Binder design log: a 70-residue minibinder against a CENP-V/GFA domain-containing protein

The starting design is a small helical protein. Its second and third helices, with the loop just before the second, lie against the target, a CENP-V/GFA domain-containing protein from Chaetothyriales (the sequence may be one domain of it). All structures, contacts and binding outcomes on this page are computed; none has been measured in a lab.

Target sequence: MPSGSCFCGNIKVEYTGDPAMTALCHCADCRKISGGLYSYNIVVPSSNFTVSDGTPKEISKTADSGKTIINGFCPECGTTLYRYGDSFGGKDGMRIIKAGILDDVGVINSNKPGVELFAPERVKWVASVDGAAQKEAM
Starting design: QKKSYKEILLEVIEILKEYGISDQMEQMYKRVKKIDNDKDLYYILMFMLKLYEDYNIEELKEIKRKYGLN

Predicted complex (target, then binder):
Amino acid sequence: MPSGSCFCGNIKVEYTGDPAMTALCHCADCRKISGGLYSYNIVVPSSNFTVSDGTPKEISKTADSGKTIINGFCPECGTTLYRYGDSFGGKDGMRIIKAGILDDVGVINSNKPGVELFAPERVKWVASVDGAAQKEAM
Amino acid sequence: QKKSYKEILLEVIEILKEYGISDQMEQMYKRVKKIDNDKDLYYILMFMLKLYEDYNIEELKEIKRKYGLN
Repeated sequence: MPSGSCFCGNIKVEYTGDPAMTALCHCADCRKISGGLYSYNIVVPSSNFTVSDGTPKEISKTADSGKTIINGFCPECGTTLYRYGDSFGGKDGMRIIKAGILDDVGVINSNKPGVELFAPERVKWVASVDGAAQKEAM
Repeated sequence: QKKSYKEILLEVIEILKEYGISDQMEQMYKRVKKIDNDKDLYYILMFMLKLYEDYNIEELKEIKRKYGLN
């Protein structure tokens, strides 16, 4: 059962089953949320996702599409752990795990992204992922 | 004729595979076959349809219309 934690360790998450999707997102919001050049995402149904320790704080933002997106993060260290929103079935729909927080790099190595979202916004010196769908937007 | 969410989702994945959308569609097909939770299958289906709607694939538009999916 893959698991991960925030930077300070106060919040732990885990998921079961296989990912419904793995993706990089190159949009500006994902760069700001991650503090990196893109986000790396594992998407699972909410029923397969658990906050197993600690209490994340949630904050909403209106995405460029006009839909509400919720980010779950650690209020002590700021790490974003997961996302959900109206475009993904809301609270009962999908969970978008910021999968760089997973503790076992073997899980990350086994889950090469199948999709790159907002591909035209990819930082120009970052190579695309071979075999991944290259999408204009979400 | 009524189809289960699993059957519809597998059909969607086969269409996406035929269009060469991603090299992971065969793996996704195998993963979906193991899922028994209808609510999970519904949300995965709606997620997949939303994700690829900008490709304007007529077969996927037909699926959305035929089964009343938005």

Numbering is sequential along each chain. In the starting model, binder helix 3 covers a greasy patch: I44, F47 and L51 meet target residues A20, M21, V43, P45, F88 and M94. Polar contacts surround it. Binder D23, in the loop, forms a salt bridge with target K112, and binder D54 forms one with target K135. Binder R31, on helix 2, sits by target D18. Each mutant below is compared with the current lead, which at first is this design.

1. Mutant D40T + Y43T changes two helix 3 residues. D40 packs on target P45 and hydrogen-bonds to S47, while Y43 lies against G89, D92 and G93. Predicted affinity is lower, so the starting design remains the current lead. T40 still packs on P45 but loses the hydrogen bond, and T43 now touches G93 and M94. The smaller side chains probably give up useful contact, though the pair can't be separated.

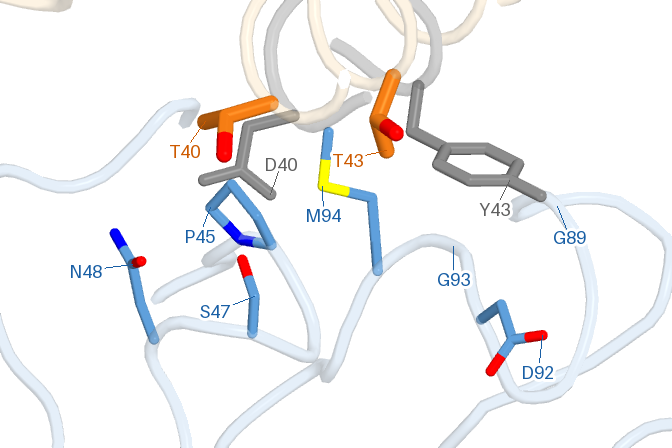
Close-up of D40T + Y43T, with old side chains gray, new ones orange and target residues, including P45, S47, G89 and D92, blue. Here and below, any dashes link polar atoms that lie close in one sampled model; the text follows the consensus of the predictions, so the two can differ.

2. Mutant D40N takes position 40 alone, where D40 packs on target P45 and hydrogen-bonds to S47. It ranks higher than the starting design and becomes the current lead. N40 keeps both contacts and adds a hydrogen bond to N48. A neutral amide, able both to donate and to accept hydrogen bonds, probably suits this polar pair better than a carboxylate.

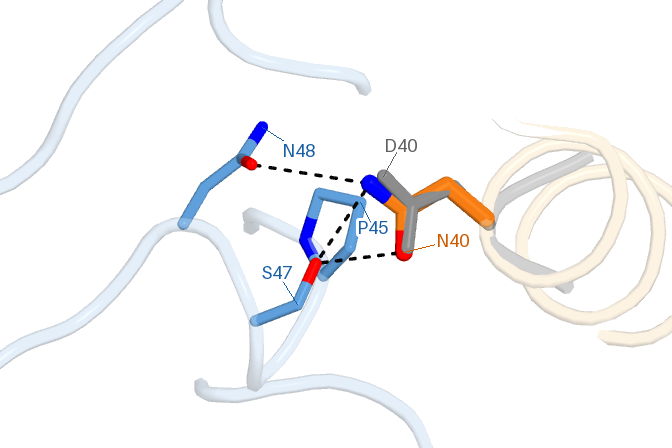
Close-up of D40N beside target residues P45, S47 and N48.

3. Mutant M28V + K50N pairs a helix 2 mutation with a helix 3 one. M28 lightly touches target A20 and M21; K50 sits near K67, positive beside positive. The mutant is expected to hurt binding badly, and the lead stays. V28 keeps only a slight touch on A20, and N50 grazes S87 and M138. Elsewhere, the D23 salt bridge with K112 and the R31 hydrogen bond to N111 disappear. Those losses may explain much of the drop, but not which mutation causes it.

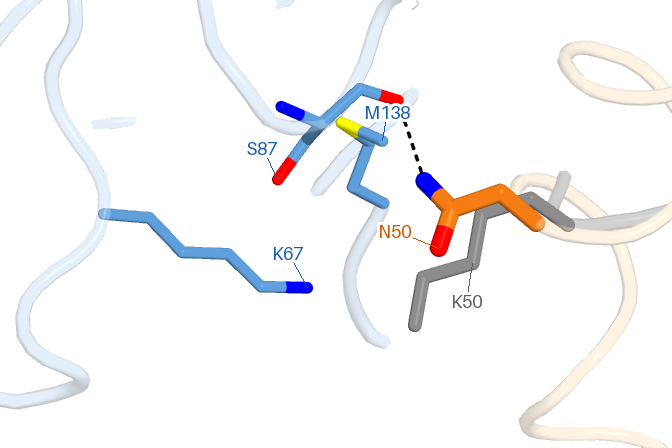
Close-up of K50N, with target residues K67, S87 and M138.

4. Mutant Q27E puts a negative charge on helix 2, at a residue with no steady contact with the target. Predicted affinity is essentially unchanged, and the mutation is not carried forward. E27 has no steady contact either, which probably explains the small effect.

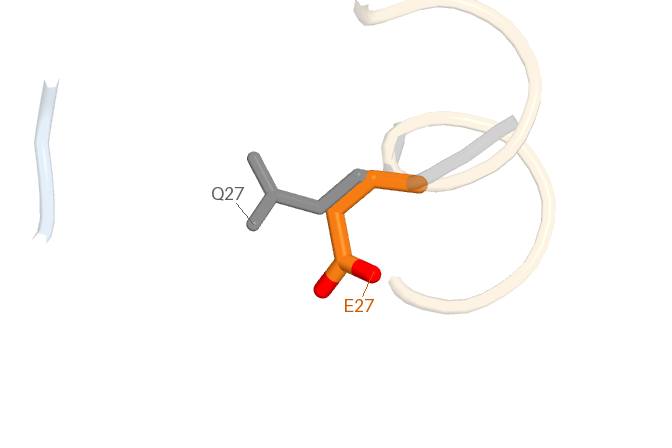
Close-up of Q27E, with no target residue close enough to be drawn.

5. Mutant L51D changes a helix 3 leucine that packs on target M21, K135 and M138, while its backbone hydrogen-bonds to K135. It ranks far lower than the current lead, which is kept. The model gives D51 no clear placement. A charged side chain is probably a poor replacement for a greasy one beside M21.

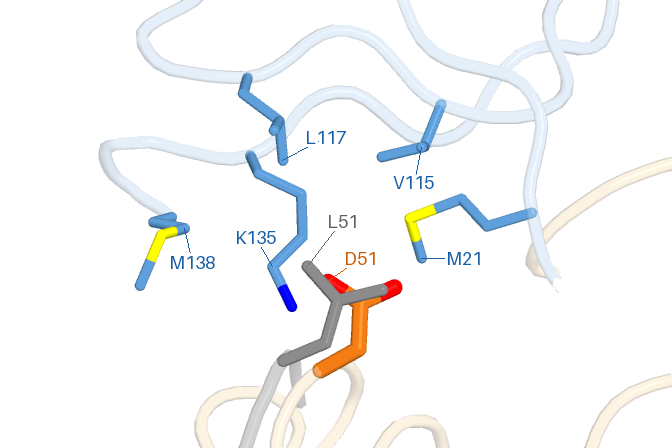
Close-up of L51D, with target residues M21, V115, L117, K135 and M138.

6. Mutant I44M swaps one greasy side chain for another on helix 3, where I44 packs on target A20, P45 and M94. Predicted affinity is much lower, so I44 stays. M44 touches the same three residues, so the contacts do not explain the drop.

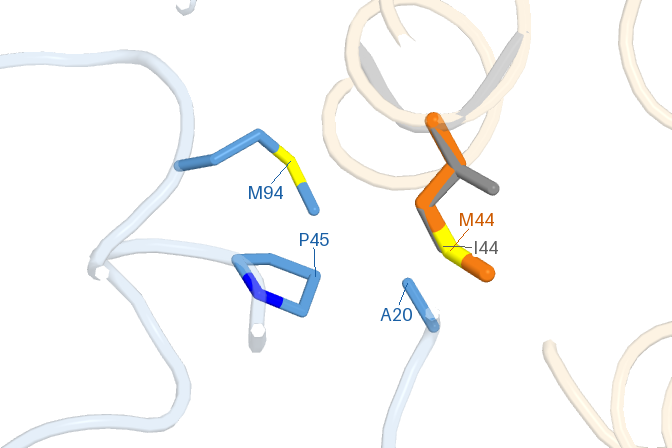
Close-up of I44M against target residues A20, P45 and M94.

7. Mutant Y52P places a proline within helix 3, at a tyrosine that only brushes target V115 and K135. It is expected to hurt a great deal, and the lead is unchanged. P52 has no reliable position in the model. Proline generally disrupts helices, so the damage probably comes from the helix more than from the lost touches.

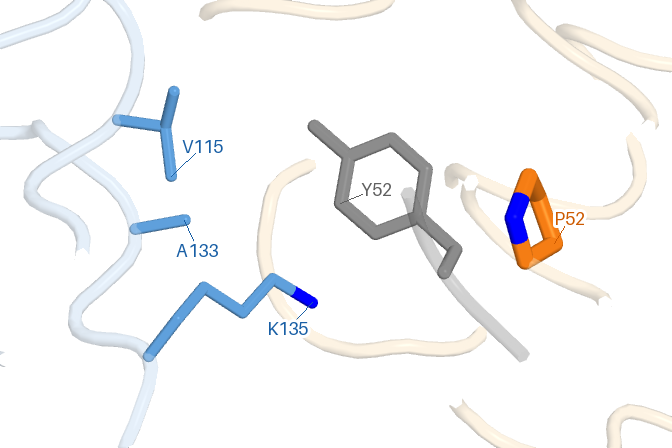
Close-up of Y52P near target residues V115, A133 and K135.

8. Mutant Y43I replaces the helix 3 tyrosine that lies against target G89, D92 and G93. It ranks level with the current lead and is not adopted. I43 packs on G93 and M94 instead, while R31 loses its hydrogen bond to the backbone of P19 and F47 its packing on V43. The greasy contact with M94 may offset what is lost.

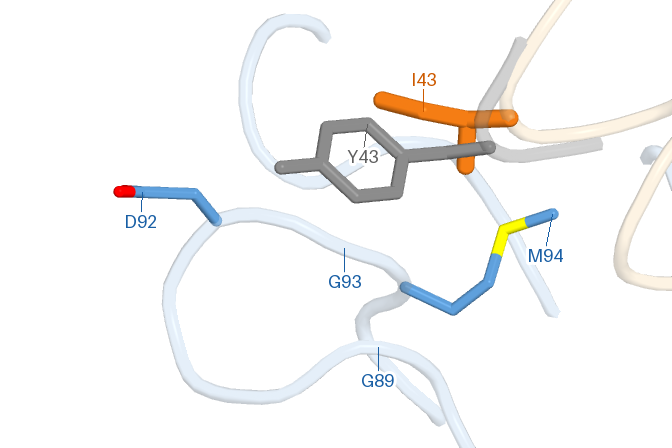
Close-up of Y43I, with target residues G89, D92, G93 and M94.

9. Mutant M28Q puts a polar side chain on helix 2 in place of a methionine that lightly touches target A20 and M21. No real change in affinity is predicted, and M28 is kept. Q28 hydrogen-bonds to the backbone of A20, a polar contact that perhaps makes up for the lost greasy one.

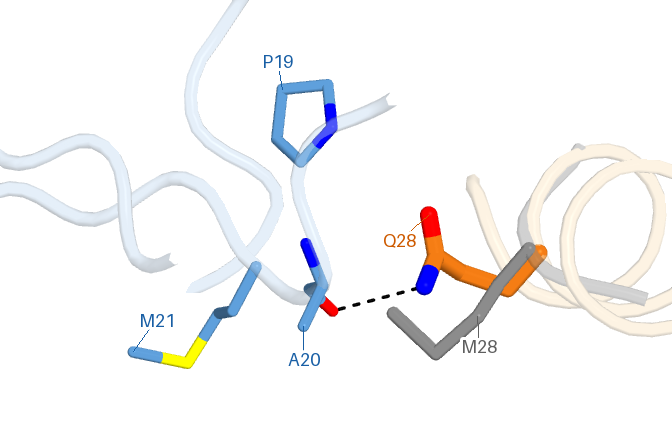
Close-up of M28Q beside target residues P19, A20 and M21.

10. Mutant I21S + D54S changes the loop before helix 2 and the far end of helix 3. I21 lightly touches target A132 and A133; D54 forms a salt bridge with K135. Predicted affinity falls steeply, and the lead stands. Neither serine is placed with confidence. Losing the charge opposite K135 is a plausible cause, but the I21 mutation may contribute.

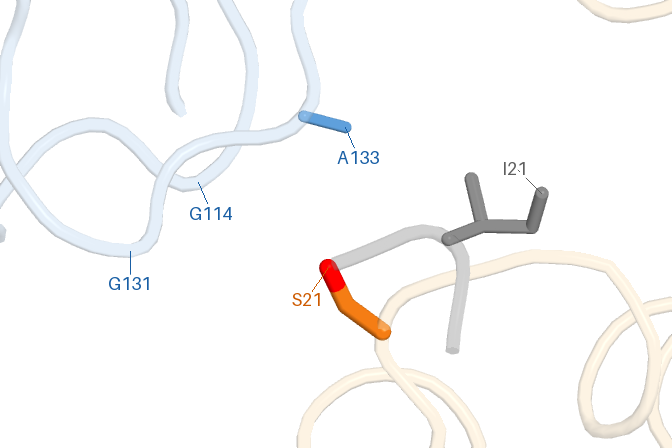
Close-up of I21S, with target residues G114, G131 and A133.

11. Mutant I44Y returns to the helix 3 isoleucine packed on target A20, P45 and M94, this time with a large aromatic ring. It ranks far lower, and I44 remains. Y44 packs on A20 and hydrogen-bonds to its backbone but loses P45 and M94. The ring is probably too bulky for this spot.

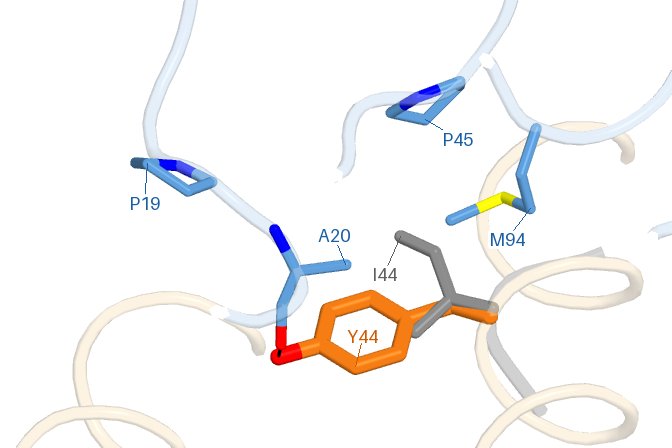
Close-up of I44Y, with target residues P19, A20, P45 and M94.

12. Mutant R31A trims a helix 2 arginine that packs on target D18 and hydrogen-bonds to N111 and to the backbone of P19. The mutation is expected to hurt, and the lead keeps R31. A31 still packs on D18, but both hydrogen bonds are gone, as is the positive charge beside an aspartate, which likely accounts for the loss.

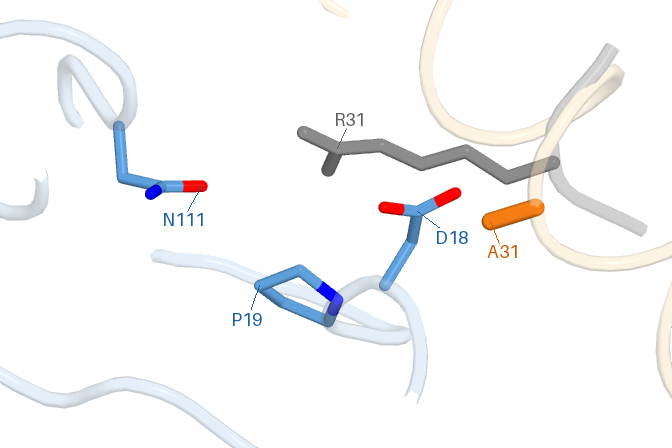
Close-up of R31A near target residues D18, P19 and N111.

13. Mutant I44V + Y55F makes two modest changes on helix 3. I44 packs on target A20, P45 and M94, and Y55 packs on K135. The predicted loss is large, and neither mutation is kept. V44 no longer reaches P45, and F55 only grazes K135. In the loop, S22 and D23 lose their polar contacts with G114, K112 and G131. The shorter V44 may fill the site less well, but the drop can't be assigned to either mutation.

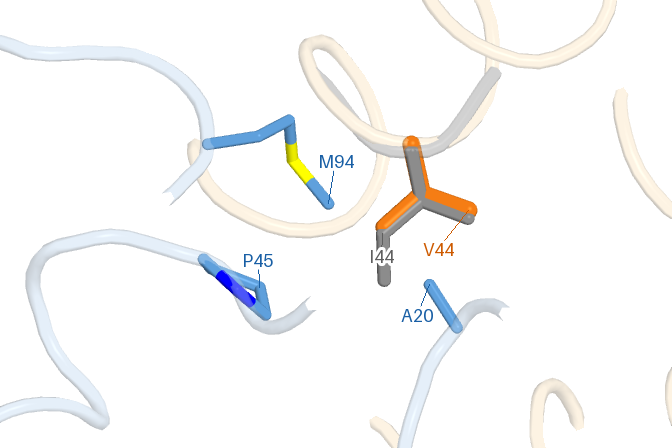
Close-up of I44V against target residues A20, P45 and M94.

14. Mutant K50E + Y52F changes two helix 3 positions. K50 sits near target K67, like charge facing like, and Y52 only brushes V115 and K135. The mutant ranks far higher and becomes the current lead, carrying N40, E50 and F52. E50 forms a salt bridge with K67, packs on S87 and F88, and hydrogen-bonds to the F88 backbone. F52 packs on M21 and V115. M28 and M48 now pack on M21 and L51 on F88, while R31 loses its bond to the P19 backbone. Turning a like-charge clash into an attraction probably helps, but the share owed to each mutation is unknown.

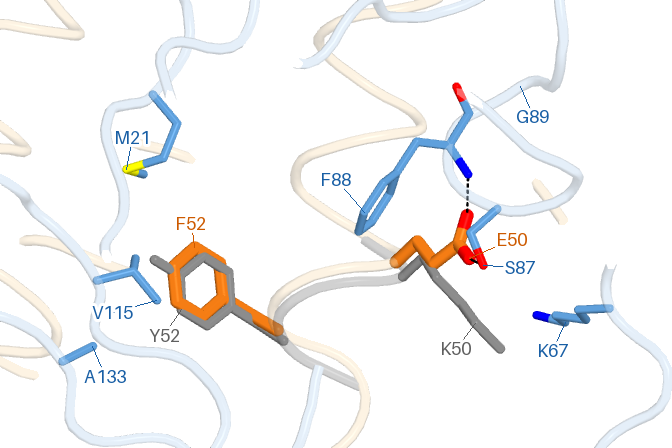
Close-up of K50E + Y52F, with target residues including M21, K67, S87, F88 and V115.

15. Mutant F52M tests position 52 alone, where F52 packs on target M21 and V115. Predicted affinity is far lower, and F52 stays. M52 has no settled position in the model. The flexible methionine is probably a poorer partner here than the aromatic ring.

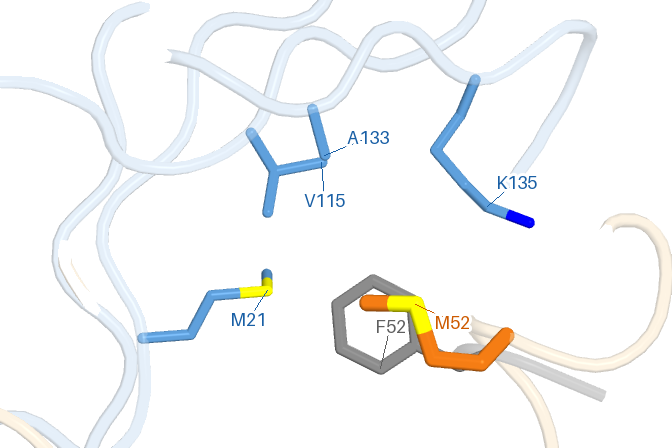
Close-up of F52M, with target residues M21, V115, A133 and K135.

16. Mutant S22G + F47W combines a loop mutation with one in the middle of helix 3. S22 hydrogen-bonds to the backbone of target G114, and F47 packs on M21, V43, F88 and M94. The mutant is expected to be much the weaker binder, so the lead is kept. Neither new residue is modelled with confidence. Glycine has no side chain to make the S22 bond, and tryptophan may be too large for the greasy patch; the two effects are not separated.

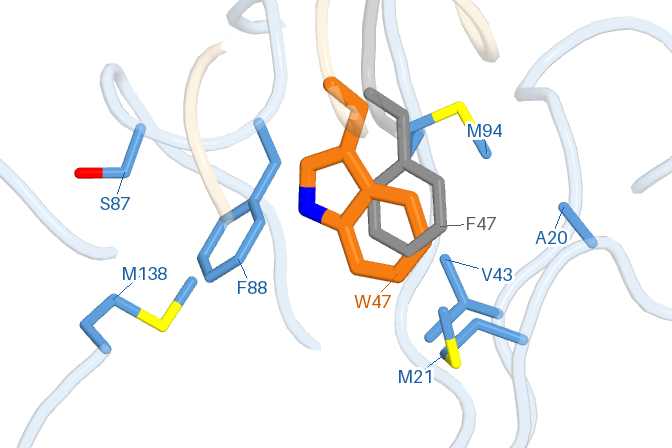
Close-up of F47W, with target residues including M21, V43, F88 and M94.

17. Mutant R31I + L51Y changes helices 2 and 3 together. R31 packs on target D18 and hydrogen-bonds to N111. L51 packs on M21, F88 and K135, with its backbone hydrogen-bonded to K135. It ranks far below the current lead, which holds. Neither I31 nor Y51 settles into a clear position. Isoleucine cannot replace arginine's charge near D18, which may be part of the cause.

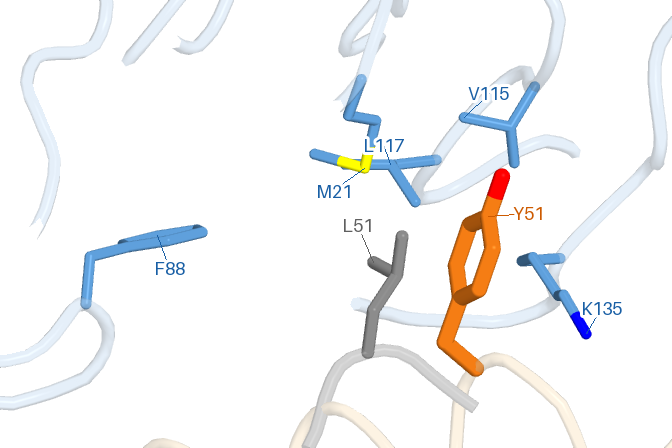
Close-up of L51Y, with target residues M21, F88, V115, L117 and K135.

18. Mutant D23K + M48L reverses a charge in the loop and reshapes a greasy side chain on helix 3. D23 forms a salt bridge with target K112, and it packs on G131 and shares a backbone-to-backbone hydrogen bond with it. M48 packs on M21. Predicted affinity is lower, and the lead is unchanged. K23 makes no steady contact, and L48 only skims M21. I21, Q24 and R31 gain contacts, while S22, M28 and R31 also lose some. A lysine facing K112 is probably unfavorable, though M48L may share the blame.

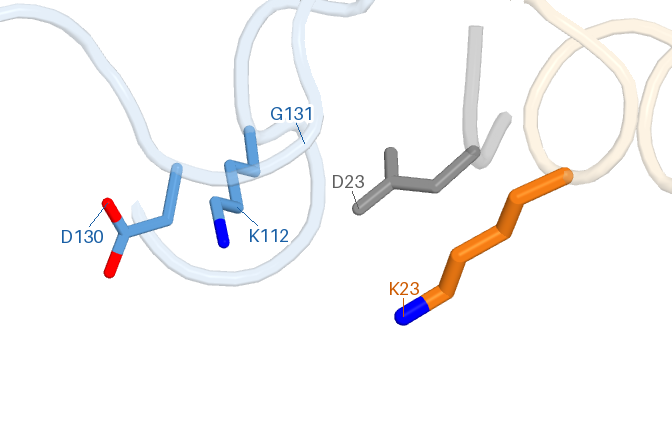
Close-up of D23K, with target residues K112, D130 and G131.

The overall best is the mutant from trial 14, which differs from the starting design by D40N, K50E and Y52F. It is predicted to bind far better than that design, and its interface is modelled with confidence.

Final design: QKKSYKEILLEVIEILKEYGISDQMEQMYKRVKKIDNDKNLYYILMFMLELFEDYNIEELKEIKRKYGLN

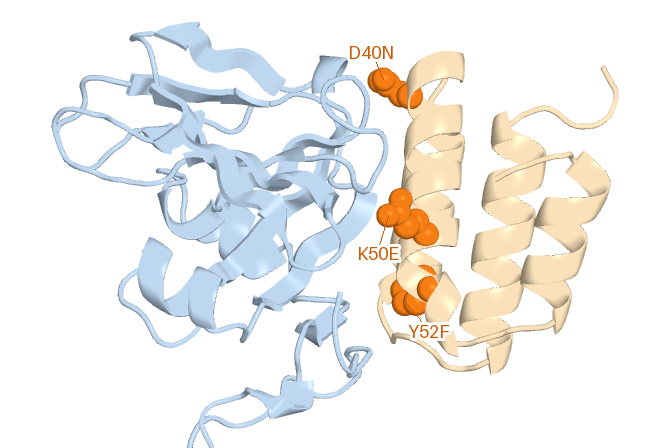
The whole final complex, with the target pale blue, the binder pale orange and the side chains that differ from the start as orange spheres.

What this target wants from a binder

The predictions favor a greasy helix 3 set against target A20, M21, V43, P45, F88, M94 and V115. Position 44 is the most exacting: isoleucine outranks methionine and tyrosine, and valine fares badly too, though alongside Y55F. Position 51 favors leucine over aspartate; tyrosine there was tried only together with R31I. Position 52 favors phenylalanine over methionine, and proline is best avoided. F47 looks worth keeping, but its one mutation came with S22G.

Around that patch, charge should complement the target. Arginine at 31 suits D18 and N111. Glutamate at 50 suits K67, though its benefit is not separated from that of F52. Aspartates at 23 and 54 face K112 and K135, with support only from paired mutations. At 40, asparagine is favored over aspartate for reaching S47 and N48.

Positions 27, 28 and 43 are more forgiving: Q27E, M28Q and Y43I change little. The predictions advise against placing a positive charge beside the target's lysines, a charge in the greasy patch, or a new side chain at 44 merely because it is also greasy.